# Charge and shape in a minibinder for a GntR family protein

A lone phenylalanine stands among the leucines, valines and charged side chains of a helical stretch near the target's C-terminus. The target is a regulatory GntR family protein, or possibly one domain of it, and its designed partner is a helical minibinder of 94 residues.

Target sequence: MKLDDKLAGPAYLQVASGIREAITSGELTPGEKLPAGPKLASTFGVALMTVRRAIETLQSEGLLRSAPGVGVFVAAAGTDDSDLATLRADFEALQRRVEQLEQLVLDASQRSGAE

Starting binder: SLSAILDRLIDRLGRTLEETGKKGGPVQARRLREADAHIRRGMAGDLREARRQRRRVRAVARKLRFADKELQRAIRRVLNLTIELVVKLKRAQS

Modelled complex:
Amino acid sequence: MKLDDKLAGPAYLQVASGIREAITSGELTPGEKLPAGPKLASTFGVALMTVRRAIETLQSEGLLRSAPGVGVFVAAAGTDDSDLATLRADFEALQRRVEQLEQLVLDASQRSGAE
Amino acid sequence: SLSAILDRLIDRLGRTLEETGKKGGPVQARRLREADAHIRRGMAGDLREARRQRRRVRAVARKLRFADKELQRAIRRVLNLTIELVVKLKRAQS
């Protein structure tokens, strides 16, 4: 994920928004360990303190939890009692992402042949 | 059924990965074929097999190197989501 210089607001909020999007899109799943703070700082091109503040923001929202000495994890988002509805939504999300990938591949092919 | 729906998505993804691999050179093409095979093995197996294959898909996805970074991110995202849904489906069936 990369910061957009056109977005208003402090960098830590932009980092938090990027991580939140990764969680809601399924790129980061419940129980998954986040990369260490220094690696995240390198990835986003920001200071370590900016990443720490972003993580704290997401922890206060209940999206991340910390295990001292072990790392930062994606928090569980509740129970799986509505599993069927959740699975259907997840399948639709997967279908949309497969369609997006197909379009990216087609665009690359058509670009080479567009004369 | 949900199994039939996921099977069709896996087949659709497999065709897209093959086309992507043709454009990514032999190393990336091989990696995408490996990921596809891992996903299909996970879908064919039980929950324990699906979890084993999830680790393998994630390892392959991390090794992908395409010049087009948007394409690389999209491939990684789709691979990770697909195997995660296979695991979720197998857990629901167990």

All structures here, and all verdicts on whether a swap strengthens, weakens or preserves binding, are computed rather than measured.

## Trial 1: I5E/T20A

For the binder in complex with the target, I5E/T20A is predicted to be strongly affinity-enhancing. The starting design cannot be placed reliably on the target, whereas this variant settles into a defined position. In the binder's first helix, E5 forms a salt bridge with target R88 and rests against target F91, while A20 grazes target V105.

Glutamate plausibly suits its place because it offers methylene groups to the ring and a negative charge to the arginine. The swaps arrive together, however, so neither can claim the gain alone. Both are carried forward in the running best.

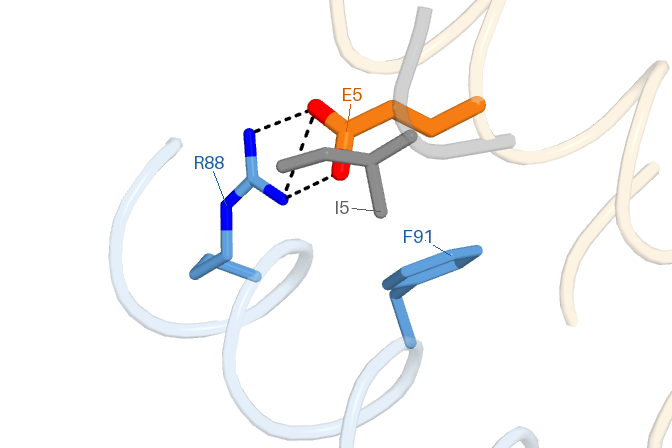
I5E beside target R88 and F91, with the old side chain gray, the new one orange and target residues blue. Dashes in these pictures mark polar contacts in a single prediction; the text goes by what most predictions agree on, which may be fewer bonds.

## Trial 2: L89A

The L89A variant probably binds about as well as the running best, according to the prediction. Leucine and alanine at this position in the binder's fourth helix both just brush target L87, so the larger side chain seems to add little. The swap is not kept.

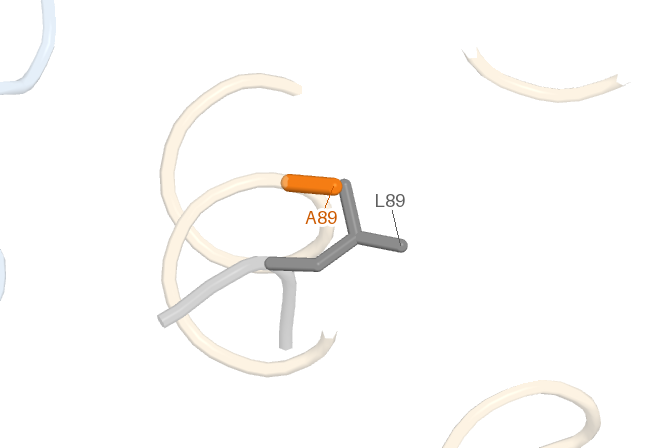
L89A, with no target residue near enough to be drawn.

## Trial 3: R58K

Should R58K be made, recognition of the target is expected to continue essentially unaltered. R58, in the binder's third helix, lies against target E27, while lysine finds no lasting partner. That contact appears dispensable, and the running best stays as it is.

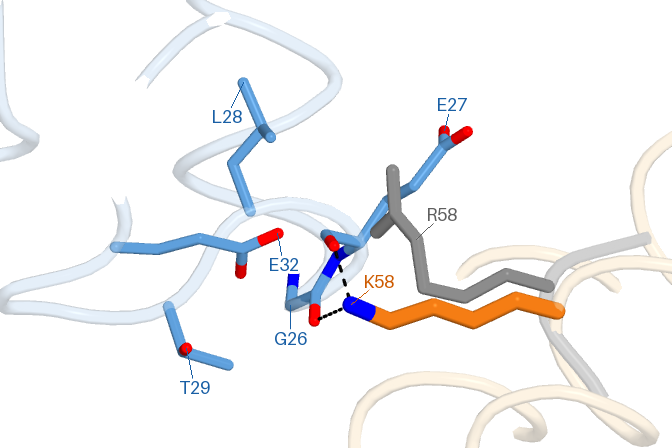
R58K near target G26, E27, L28, T29 and E32.

## Trial 4: R91L

In the modelled complex, R91L is an affinity-neutral swap. The arginine in the binder's fourth helix has no stable hold on the target. Leucine meets target T79, and elsewhere binder K23 gains a hydrogen bond to target S109. These additions bring no evident advantage, and the swap is set aside.

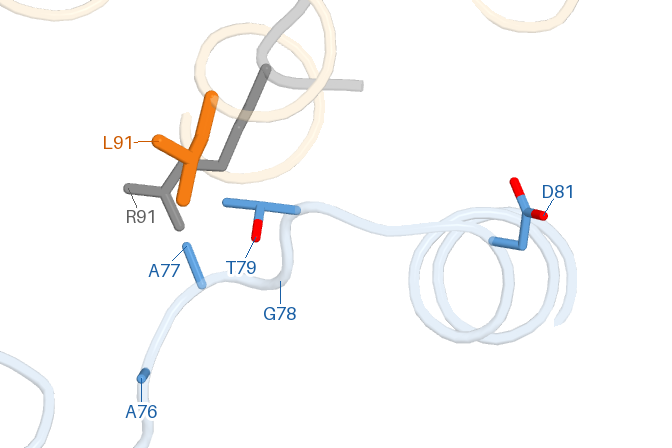
R91L with target T79 and its neighbours A76, A77, G78 and D81.

## Trial 5: R54K

The R54K variant is predicted to bind about equally well. A glancing contact between the binder's third helix and target T29 disappears. Farther off, binder K23 gains a hydrogen bond to target S109 and binder D68 a salt bridge to target R111, again without apparent benefit. The running best keeps R54.

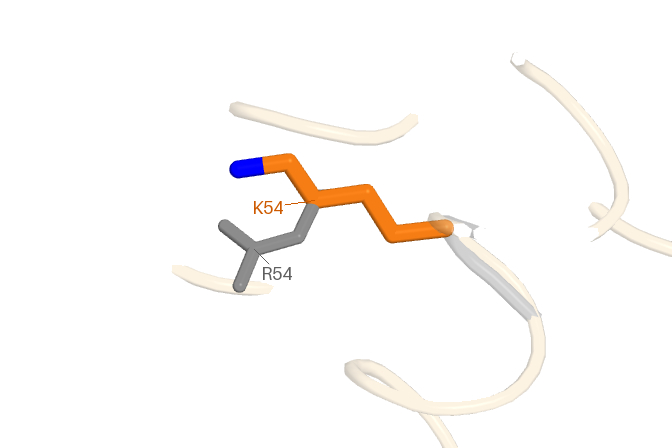
R54K, with the old binder laid onto the new pose and no target residue close enough to show.

## Trial 6: K23V

With K23V made, predicted recognition of the target improves. Lysine and valine both sit against target A108 and S109 from the binder's first helix. With valine present, binder A20 fits more closely against target V105, and binder loop residue D68 forms a salt bridge with target R111.

A compact, nonpolar side chain may suit this small, uncharged patch better than a long, flexible cation. The D68 bridge is unlikely to be the whole explanation, since it also appears in the neutral R54K trial. K23V joins I5E/T20A in the running best.

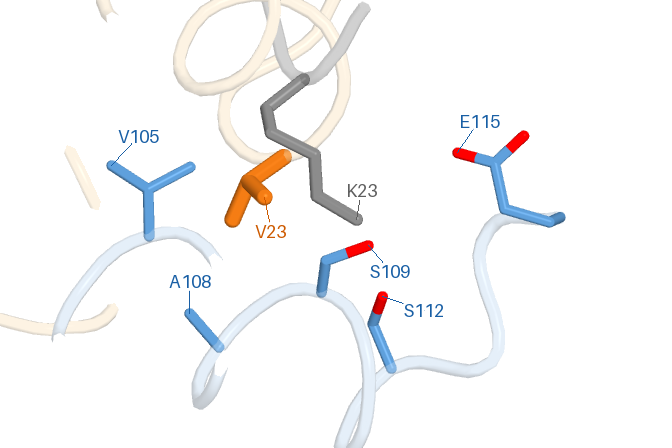
K23V among target V105, A108, S109, S112 and E115.

## Trial 7: E19D/E70K

For the bound minibinder, E19D/E70K is computed to be affinity-neutral. Either acid at binder position 19 only skims target V105. At position 70, in the fourth helix, lysine leans on target L104 as glutamate does, suggesting that this contact uses the side chain's carbon stem regardless of charge. Binder K88 loses its packing against target L87. Neither swap is retained.

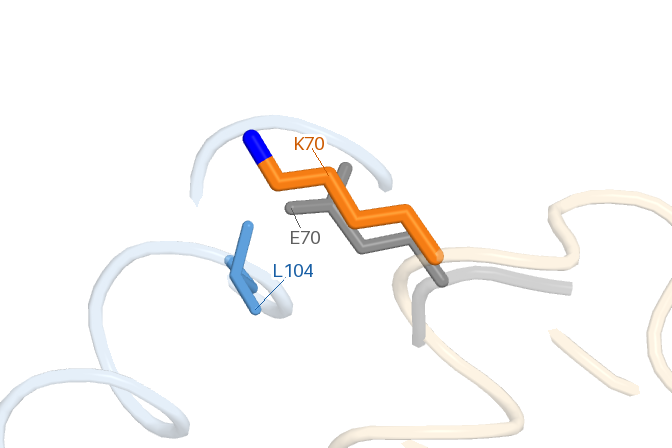
E70K next to target L104.

## Trial 8: K88R

The K88R variant probably matches the running best in predicted binding. Both side chains reach from the binder's fourth helix to lie along target L87 and form a salt bridge with target D90. A long stem with a positive tip seems to serve in either form, and K88 stays.

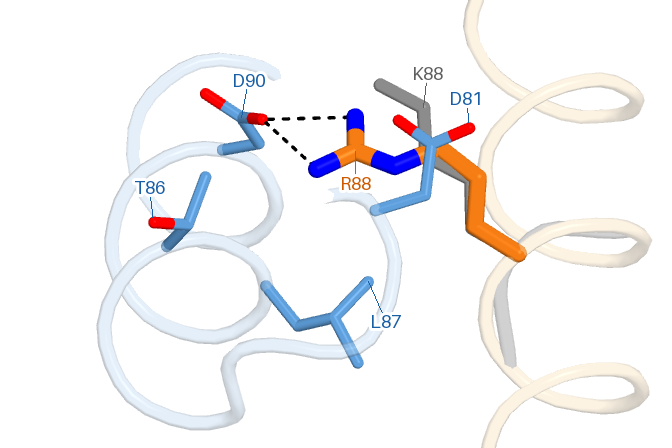
K88R with target D81, T86, L87 and D90, the old binder overlaid on the new pose.

## Trial 9: L6Y/T82I

Should L6Y/T82I be made, recognition is predicted to deteriorate. Tyrosine keeps leucine's contact with target F91, and isoleucine keeps threonine's with target L94. Binder L81 and L85 also gain contact with target L94, but binder L2 parts from target F91.

The larger side chains may disturb how the first and fourth helices share this surface, though the contacts do not reveal which swap is responsible. Both are dropped.

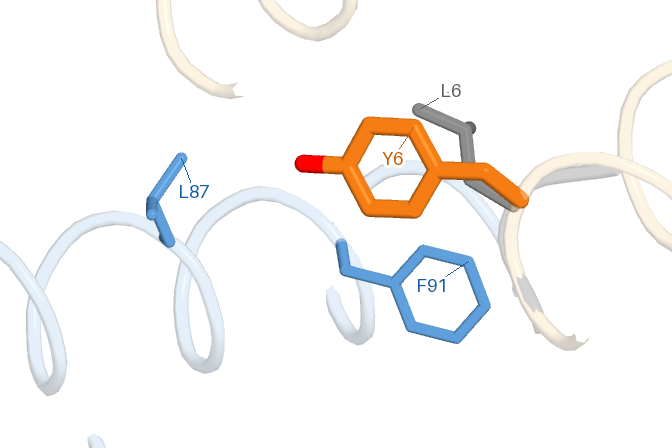
L6Y beside target L87 and F91, with the old binder laid onto the new pose.

## Trial 10: I75A

In the computed complex, I75A is an affinity-reducing swap. Isoleucine in the binder's fourth helix nestles against target L101, which alanine can scarcely reach. Binder A20 also loses its close fit with target V105. The likely cost is lost hydrophobic burial, which a new hydrogen bond from binder T16 to target E102 apparently cannot repay. The running best keeps I75.

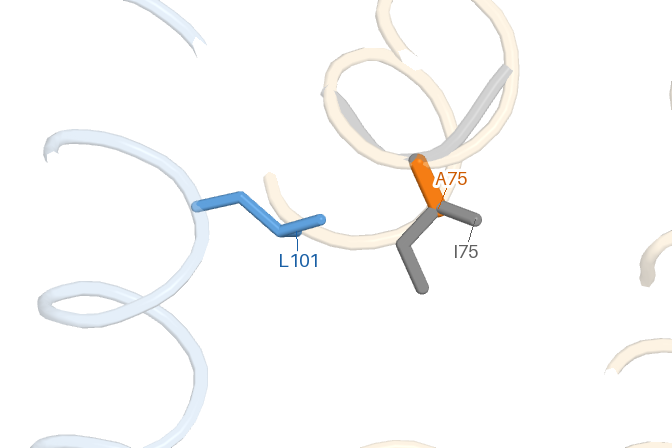
I75A opposite target L101, with the old binder superposed on the new pose.

## Trial 11: R12K/K88R

The R12K/K88R variant is expected to bind about as well as the running best. R12, in the binder's first helix, lies across target V98 and E102 and forms salt bridges with target E99 and E102. Lysine retains the V98 contact and the E102 bridge. Binder R88 preserves the contacts with target L87 and D90, although binder L85 loses touch with that aspartate.

Since K88R is neutral alone, R12K also seems tolerated. Neither is carried forward.

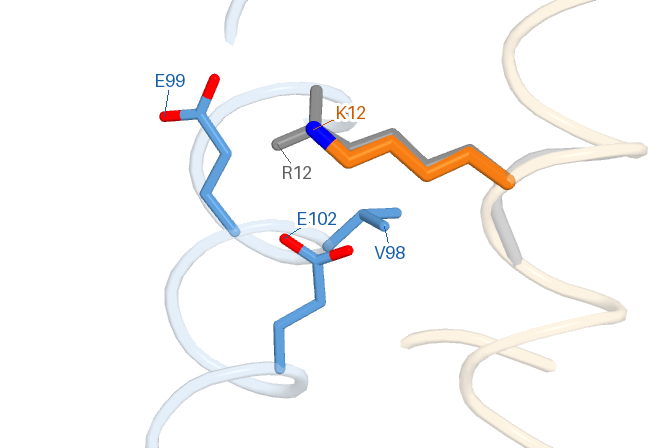
R12K with target V98, E99 and E102, the old binder laid onto the new pose.

## Trial 12: R48E/L85E

If R48E/L85E is introduced, predicted recognition deteriorates sharply, and the binder can no longer be positioned with confidence. In the running best, R48 in the third helix makes no persistent target contact, whereas L85 in the fourth presses against target D90 and F91.

Glutamate at position 85 would replace nonpolar packing with a negative charge beside an aspartate. That is the likelier cause, but an effect of R48E cannot be excluded. Both swaps are discarded.

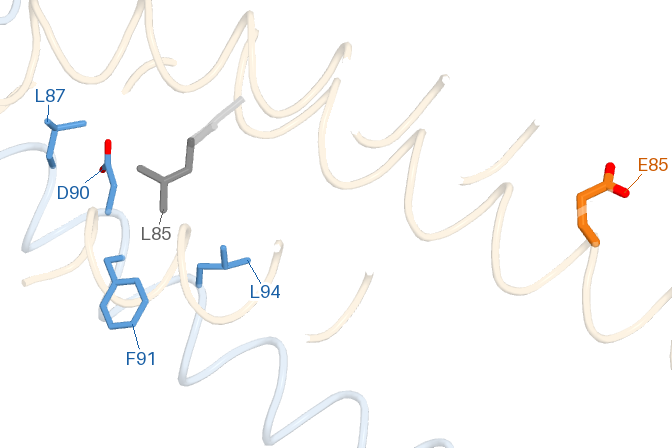
L85E near target L87, D90, F91 and L94, with the variant laid onto the earlier design's pose.

## Trial 13: R77E

For the binder on its target, R77E is modelled as affinity-neutral. R77, in the binder's fourth helix, touches target R97, bringing like charges together. Glutamate turns this into a salt bridge, while binder K88 loses its packing against target L87. The contacts do not clearly explain why better charge matching brings no gain; water may screen the pair. The running best is unchanged.

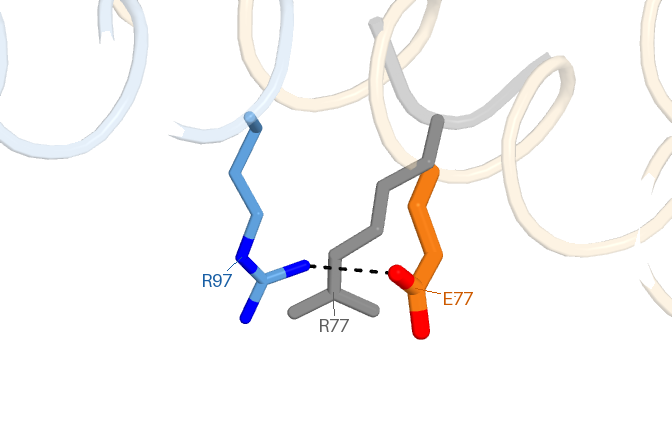
R77E facing target R97.

## Trial 14: E19A

The E19A variant probably binds about equally, as modelled. Alanine, like glutamate and aspartate before it, makes only faint contact with target V105. This position in the binder's first helix appears peripheral, and the swap is not adopted.

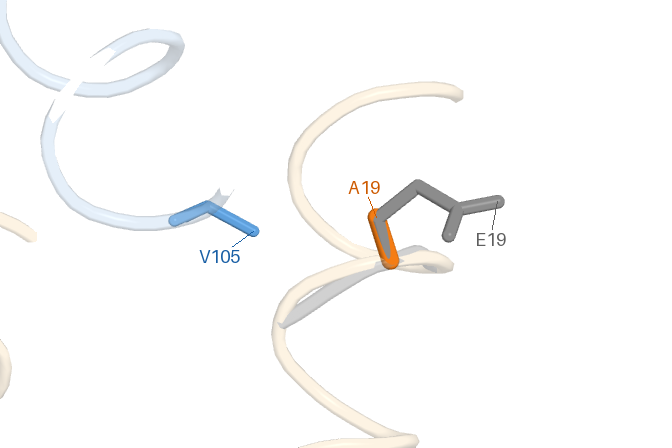
E19A near target V105, with the old binder overlaid on the new pose.

## Trial 15: E5R/K88M

Should E5R/K88M be made, recognition is expected to deteriorate greatly. Binder R5 still meets target F91 but lacks the salt bridge to target R88. Binder M88 contacts target T86 and L87 but has no charge to pair with target D90. The binder shifts, and its R12 loses the bridge to target E99.

Charge pairs at this end of the site may hold the helices in register, though the cost cannot be divided between the swaps. The running best retains E5 and K88.

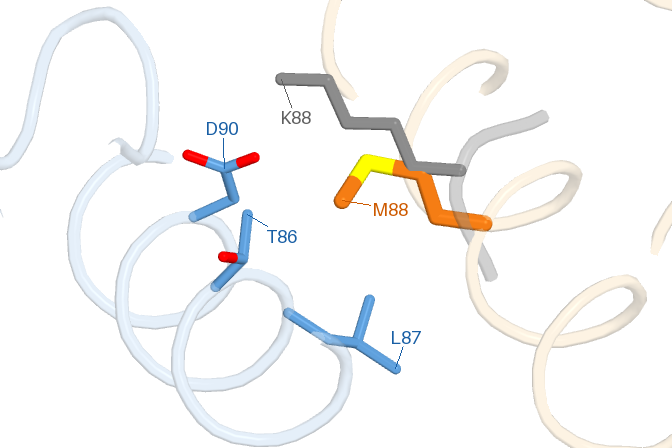
K88M beside target T86, L87 and D90.

## Trial 16: A74S

Within the complex, A74S is predicted to be affinity-neutral. Alanine and serine in the binder's fourth helix both lightly touch target L101 and L104, so there seems to be room for a hydroxyl. Binder L6 loses contact with target F91 at no evident cost. The swap is left out.

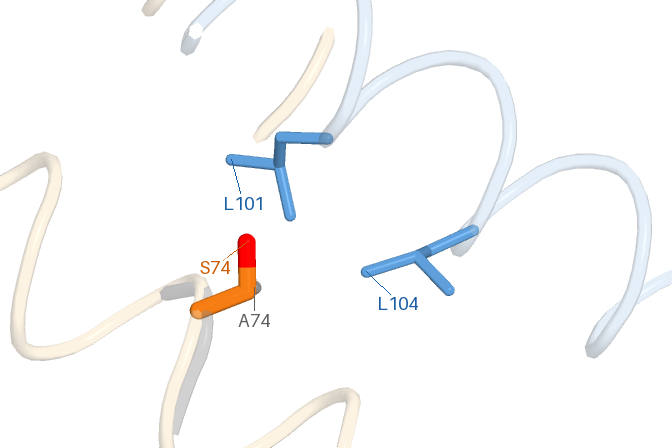
A74S near target L101 and L104, with the old binder laid onto the new pose.

## Trial 17: A67E/Q72E

The A67E/Q72E variant probably binds much like the running best, by prediction. Binder position 67 lies in a loop and position 72 in the fourth helix, and neither engages the target consistently before or after. The added charges presumably face solvent, and neither swap is kept.

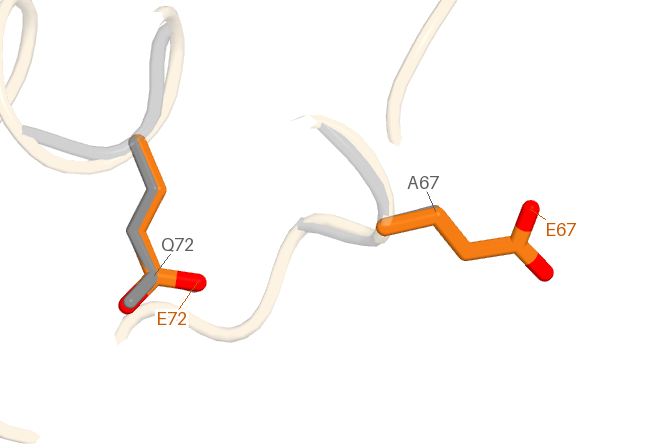
A67E/Q72E, with the old binder laid onto the new pose and no target residue within drawing range.

## What the target asks of a binder

The best design overall is I5E/T20A/K23V, with a confidently modelled interface and far better predicted binding than the start.

Final binder: SLSAELDRLIDRLGRTLEEAGKVGGPVQARRLREADAHIRRGMAGDLREARRQRRRVRAVARKLRFADKELQRAIRRVLNLTIELVVKLKRAQS

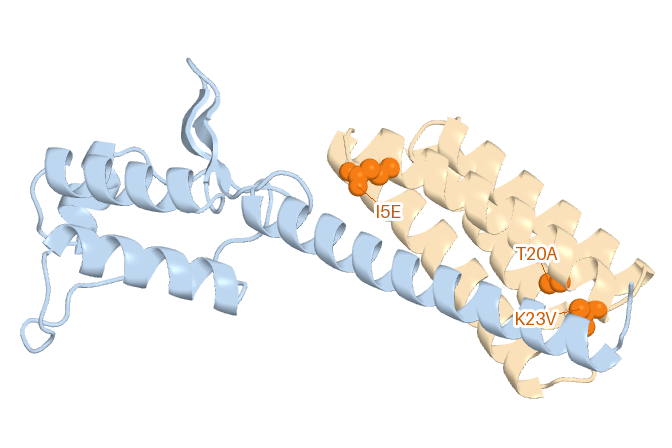
The whole final complex, with the target pale blue, the binder pale orange and the I5E/T20A/K23V side chains as orange spheres.

The predictions favor a binder whose first and fourth helices cover the target's hydrophobic stripe. Binder L2, L6, L9 and L85 gather around target F91, binder T82 meets target L94, and binder T16, I75 and V78 cover target L101. Farther along, binder L71 lies against target L104 and V105. A substantial aliphatic side chain is preferred to alanine at position 75, while compact A20 and V23 fit the end running from target V105 to S109.

Complementary charges border this stripe. The favored arrangement has an acid at binder position 5 for target R88, and either lysine or arginine at binder positions 12 and 88 for target E102 and D90, respectively. Binder D68 also pairs with target R111.

The predictions argue against trimming binder I75, and against the combinations L6Y/T82I, R48E/L85E and E5R/K88M, which suggests avoiding extra bulk or buried charge in the stripe and preserving the salt bridges beside it. Peripheral positions accept the swaps tried, but an added contact there does not by itself raise predicted affinity.